Interviewer: The starting design is a 64-residue minibinder against NosL, a nitrous oxide reductase accessory protein from Nitrospirales.

The target is: MKIRFPGSVLLLSFLVFACTEERPYKPLPAELTRDHACSVCGMIIVDFPGAKGQIHYKNGKIDRFCSTLDLFVFYNQPDRPANIAAIFVNDMGKADPNHLHTYWTDAQKAFYVYGGDVMGPMGEALVPFSEKEAAGRYIKEHGGRIVSFGEVTMEMLRPDVHDH

The binder starts as: NEEEFIEKFKEYRERLIILLIDYTEVASDEKERDKYRKELKELREEGKEMKKEYKEMRELEEKQ

How does it sit?

Designer: Its first helix lies along the target, with F9 against target M43 and I17 against target L69, V73 and P159. Binder R13 pairs with target D70, and binder D22 and E25 with target R158. The second helix contributes less. Every structure and outcome here is computed, with nothing measured.

Interviewer: Edited positions are the binder's, and the residues they touch are the target's. The first mutant has I to V at position 6, K to L at 10, Y to F at 23 and R to K at 44. I6 meets F48, Y23 hydrogen-bonds to D79, and K10 and R44 graze P121 and Q77.

Designer: The calculation strongly disfavors it. No reliable binding mode emerges, so no single edit can be blamed.

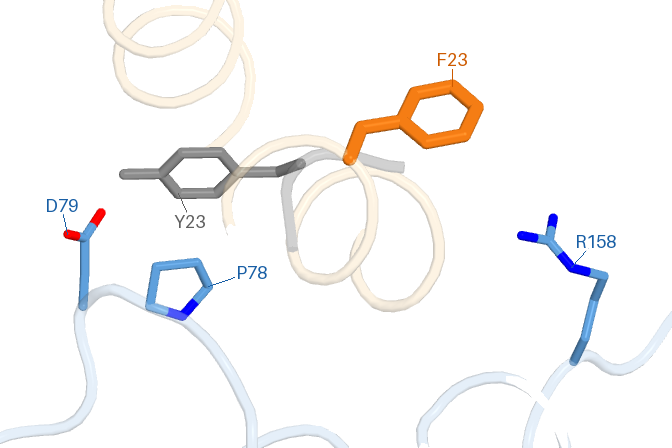
Y to F at 23, overlaid on the earlier pose near P78 and D79, with the old side chain gray, the new orange and target residues blue. Dashes in these pictures mark polar contacts in a single prediction; only those that persist from model to model count as bonds in the text.

Interviewer: What about K to E at 10, beside P121, and Y to E at 54, which rests on I44?

Designer: The modelled interface deteriorates sharply, and placement becomes uncertain. Trading a ring for a carboxylate near target D47 may bring repulsion, though either edit could contribute.

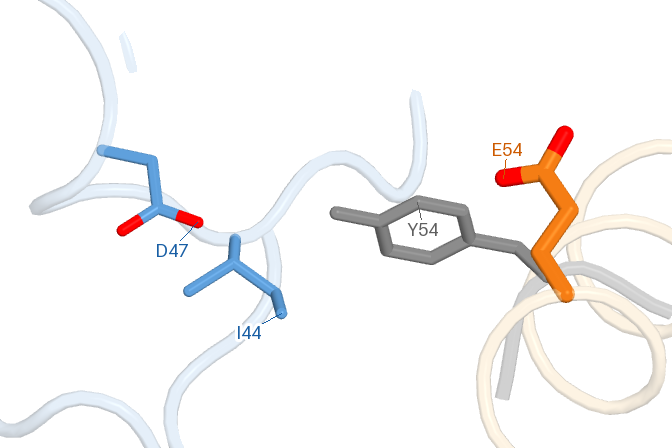
Y to E at 54, overlaid on the earlier pose near I44 and D47.

Interviewer: Next come I to V at 17, L to M at 20, D to E at 22 and K to R at 51. L20 touches V73 and Q77, and K51 brushes A37 and G42.

Designer: This is computed to be unfavorable. M20 keeps its partners and R51 meets G42, but V17 retains only V73, and E22 misses R158. Those losses together may explain it.

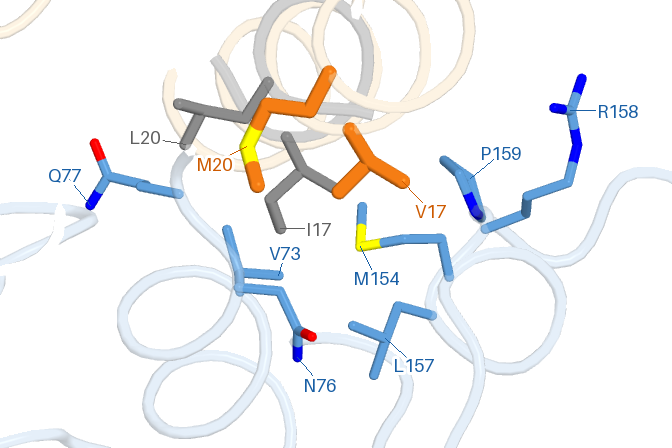
I to V at 17 and L to M at 20, near V73, Q77 and P159.

Interviewer: And K to Y at 10, by P121, with K to E at 55, which has no lasting contact?

Designer: The modelled interface improves greatly, and this mutant becomes the incumbent. Y10 lies against P121 and M122, while E55 only skims I44. An aromatic ring probably covers that nonpolar loop better than lysine does, although the edits arrive together.

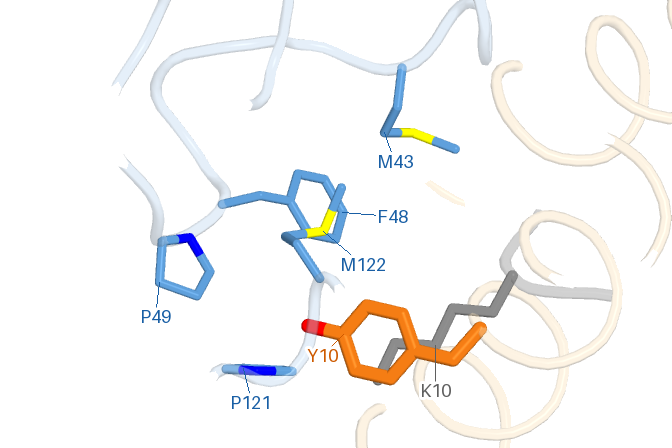
K to Y at 10, near F48, P121 and M122.

Interviewer: On that incumbent, take F to Y at 9, Y to F at 10, Y to E at 12 and Y to W at 23. F9 sits among C41, M43, F48 and M122, Y10 covers P121 and M122, Y12 grazes C41, and Y23 meets P78 and D79.

Designer: These are predicted to destabilize the complex severely, leaving no dependable pose. A hydroxyl may fit poorly in the nonpolar pocket around position 9, but that is one possibility among several.

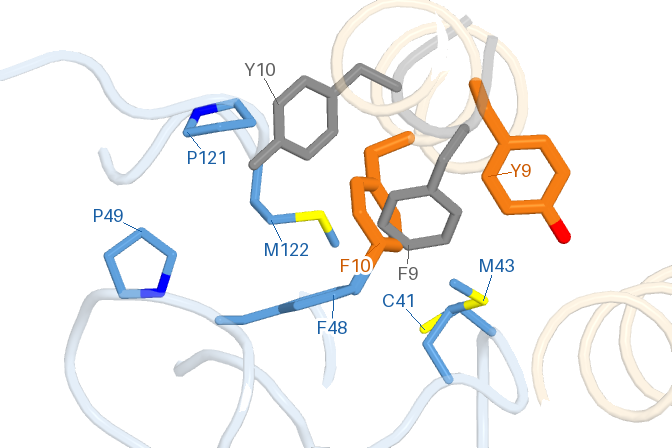
F to Y at 9 and Y to F at 10, near M43, F48 and M122.

Interviewer: How about F to A at 5, E to D at 14, L to M at 16 and R to N at 33? The originals touch M43, P159, the V40–C41 loop and, lightly, P78, respectively.

Designer: The calculation disfavors them. A5 and N33 make no stable contact, D14 keeps P159, and M16 keeps only V40. Binder Y23 also loses D79. Thinner nonpolar coverage is a plausible cause.

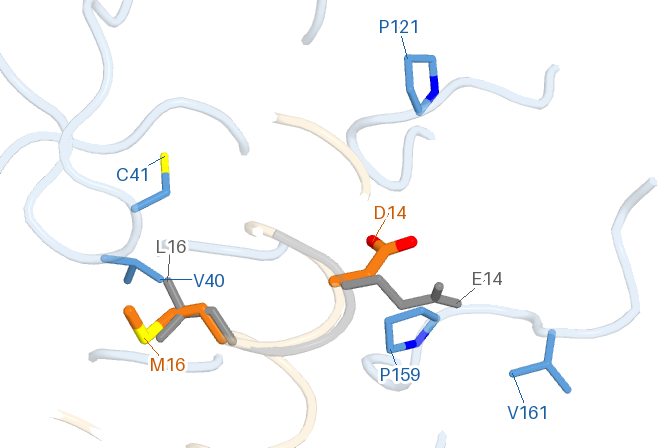
E to D at 14 and L to M at 16, near V40, C41 and P159.

Interviewer: Consider F to L at 9, in its pocket; E to K at 14, on P159; T to A at 24, against N76 and Q77; and E to K at 62, free of the target.

Designer: That combination is computed to be highly unfavorable. Without a trustworthy pose, there are no new contacts to interpret.

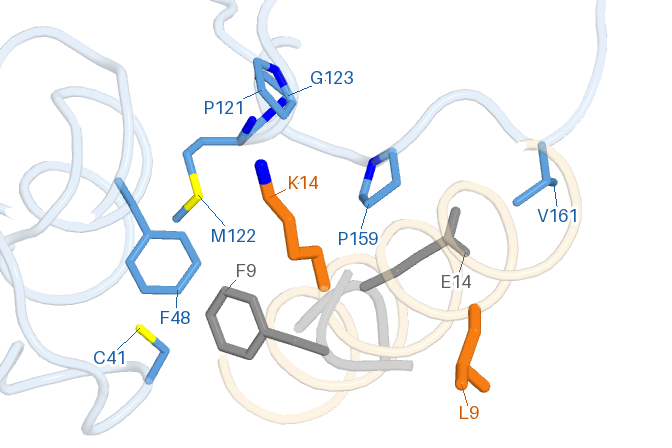
E to K at 14 and F to L at 9, overlaid on the earlier pose near F48, M122 and P159.

Interviewer: Suppose the same edits at 9, 14 and 24 come instead with F to Y at 5, which touches M43.

Designer: Again the modelled interface deteriorates badly, with no settled placement. The shared edits are the likely cause. Leucine, for instance, may fill the pocket less well than a flat ring.

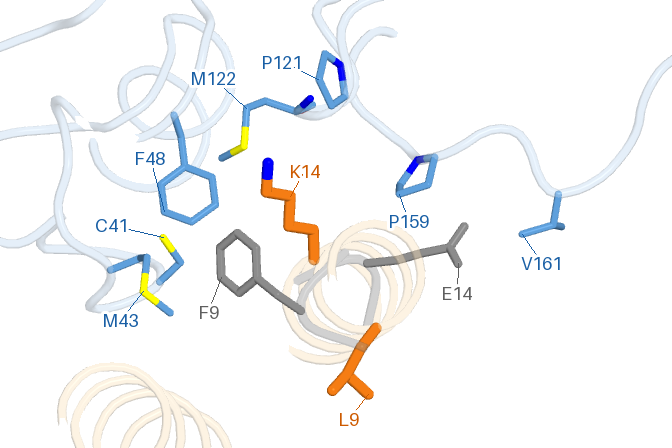
E to K at 14 and F to L at 9, overlaid on the earlier pose near M43, F48 and P159.

Interviewer: Now I to K at 6, E to K at 14, Y to F at 23 and L to I at 40. I6 touches F48, E14 touches P159, Y23 bonds to D79, and L40 makes no regular contact.

Designer: The calculation favors this mutant, making it the incumbent. K6, K14 and F23 keep the same neighbors, minus the D79 hydrogen bond, and I40 stays clear. Binder I21 gains V73, and binder R44 bonds to the S39 backbone. These additions may help, but no edit earns individual credit.

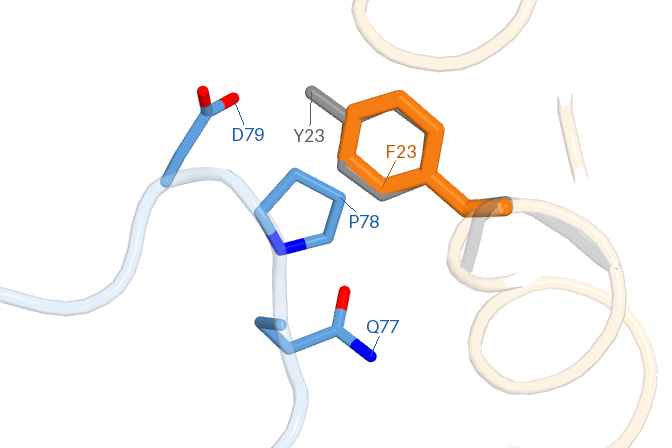
Y to F at 23, near Q77, P78 and D79.

Interviewer: From there, what of F to Q at 9, L to M at 16, D to E at 22 and R to H at 58? F9 fills its pocket, L16 meets V40, D22 pairs with R158, and R58 pairs with D47 near the like-charged R34.

Designer: A large destabilization is predicted. E22 keeps its salt bridge, but Q9, M16 and H58 disengage, and binder I17 loses L69 and V73. Polar glutamine seems a poor substitute for the ring in that pocket.

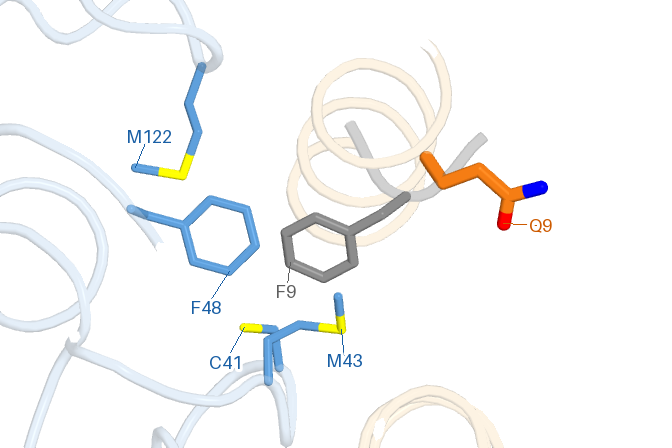
F to Q at 9, near C41, M43, F48 and M122.

Interviewer: And I to S at 18, which lies on P159, with R to Y at 58, the partner of D47?

Designer: The computed outcome is essentially unchanged. S18 only brushes R158 and P159, while Y58 rests on R34. Position 18 appears peripheral, and relieving repulsion at 58 may offset the lost salt bridge.

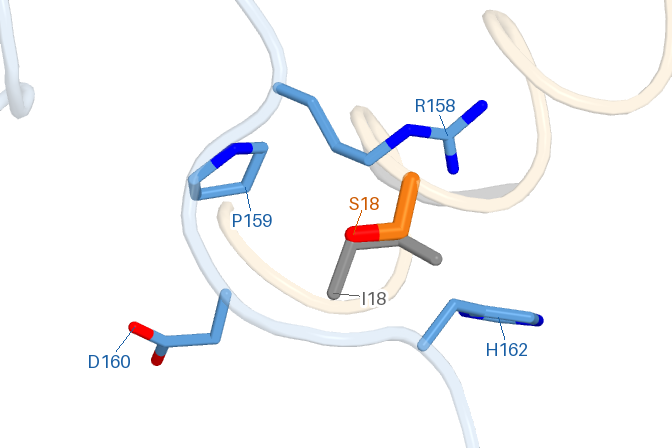
I to S at 18, near R158 and P159.

Interviewer: Then T to A at 24, now against N76 and M154, with K to E at 35, off the interface?

Designer: The calculation is indifferent. A24 keeps faint contacts, E35 makes none, and binder E25 gains M154. With lysine at 14 also tolerated, suspicion for the earlier shared losses falls on leucine at 9.

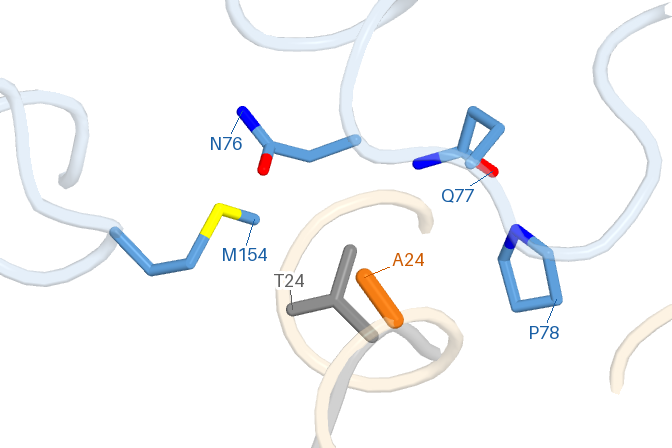
T to A at 24, near N76, Q77, P78 and M154.

Interviewer: What if R to Y at 58, beside D47 and R34, accompanies M to L at 50, which grazes M43?

Designer: The modelled interface holds about level. L50 still grazes M43 and Y58 again meets R34, suggesting that the salt bridge to D47 is dispensable.

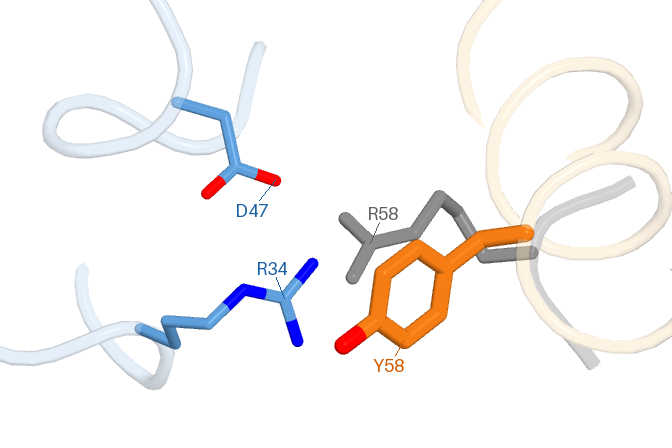
R to Y at 58, near R34 and D47.

Interviewer: Take Y to F at 10 and I to M at 21. Y10 spans F48, P121 and M122, while I21 meets V73, M154, L157 and R158.

Designer: The pair is predicted to destabilize the complex. F10 retains only P121, whereas M21 keeps its neighbors and adds P159. That points toward the ring's reduced coverage, though methionine's flexibility could also cost something.

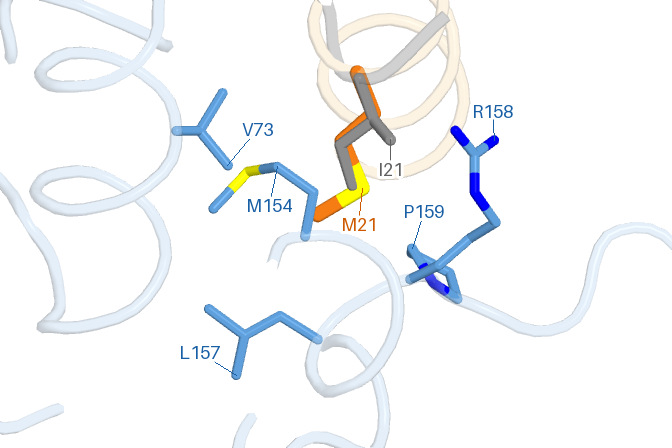
I to M at 21, near V73, M154, L157, R158 and P159.

Interviewer: How does F to Y at 23, on P78 and D79, fare with R to G at 33, lightly touching P78?

Designer: It is neither favored nor disfavored. Y23 keeps P78, G33 loses contact, and binder R37 loses its salt bridge to D79. This edge seems forgiving.

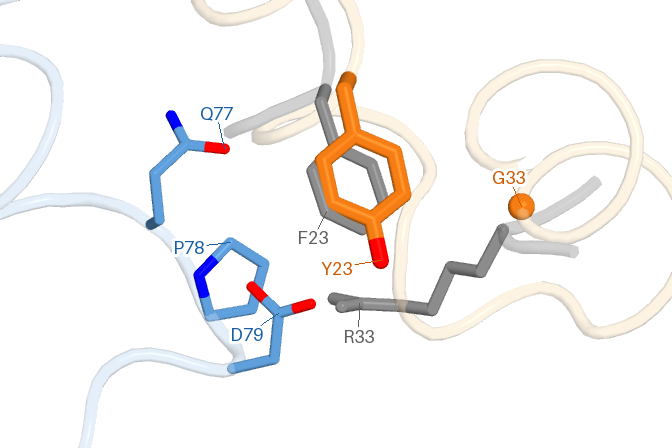
F to Y at 23 and R to G at 33, near P78 and D79.

Interviewer: Next are F to H at 9, Y to F at 12, E to N at 25 and Y to H at 54. F9 occupies its pocket, Y12 skims C41, and E25 pairs with R158 near E155. Y54 covers M43, I44 and F48 and bonds to D47.

Designer: The calculation heavily disfavors this mutant. F12 meets C41 and N25 bonds to E155, but H9 loses M122, and H54 merely brushes I44 and D47. Smaller, more polar rings probably cover this patch poorly.

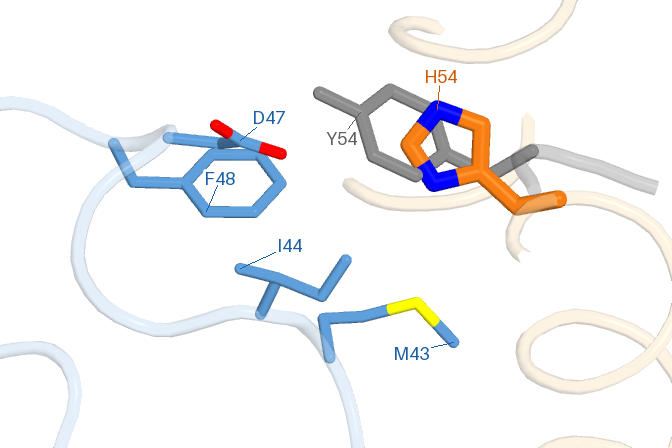
Y to H at 54, near M43, I44, D47 and F48.

Interviewer: And I to V at 17, against L69, V73 and P159, with E to K at 55, just reaching I44?

Designer: Predicted stability hardly moves. V17 keeps L69 and P159, and K55 still grazes I44. Valine therefore seems tolerable here, and the harmless reversal at 55 suggests that Y10 drove the earlier large gain.

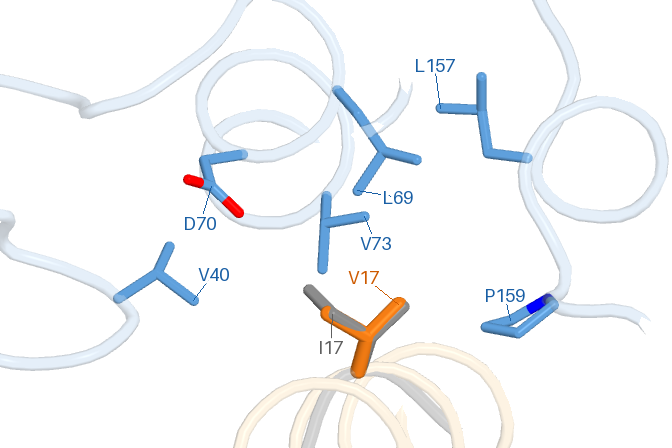
I to V at 17, near L69, V73 and P159.

Interviewer: Which design comes out best?

Designer: The incumbent carrying K6, Y10, K14, F23, I40 and E55. It is strongly favored over the start, with a confidently predicted interface.

Its sequence is: NEEEFKEKFYEYRKRLIILLIDFTEVASDEKERDKYRKEIKELREEGKEMKKEYEEMRELEEKQ

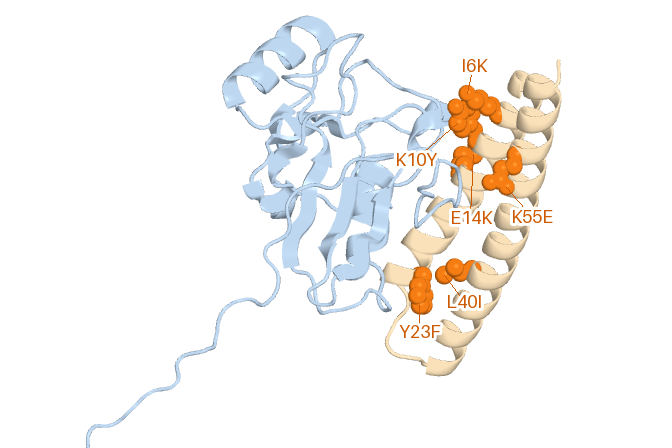
The final complex, with the target pale blue, the binder pale orange and side chains that differ from the start as orange spheres.

Interviewer: So what does this target want?

Designer: The predictions favor aromatic coverage of the target's M43, F48, P121 and M122 patch, using binder F9, Y10 and Y54. They also favor aliphatic side chains at binder 17, 20 and 21, around target V73. Binder R13 meets target D70, and binder D22 and E25 meet target R158, although their individual worth is untested. Binder positions 18, 23, 24, 55 and 58 look adaptable. Avoid replacing F9, removing the hydroxyl of Y10, or putting smaller polar residues at 54: every mutant doing so is disfavored, though always alongside other edits.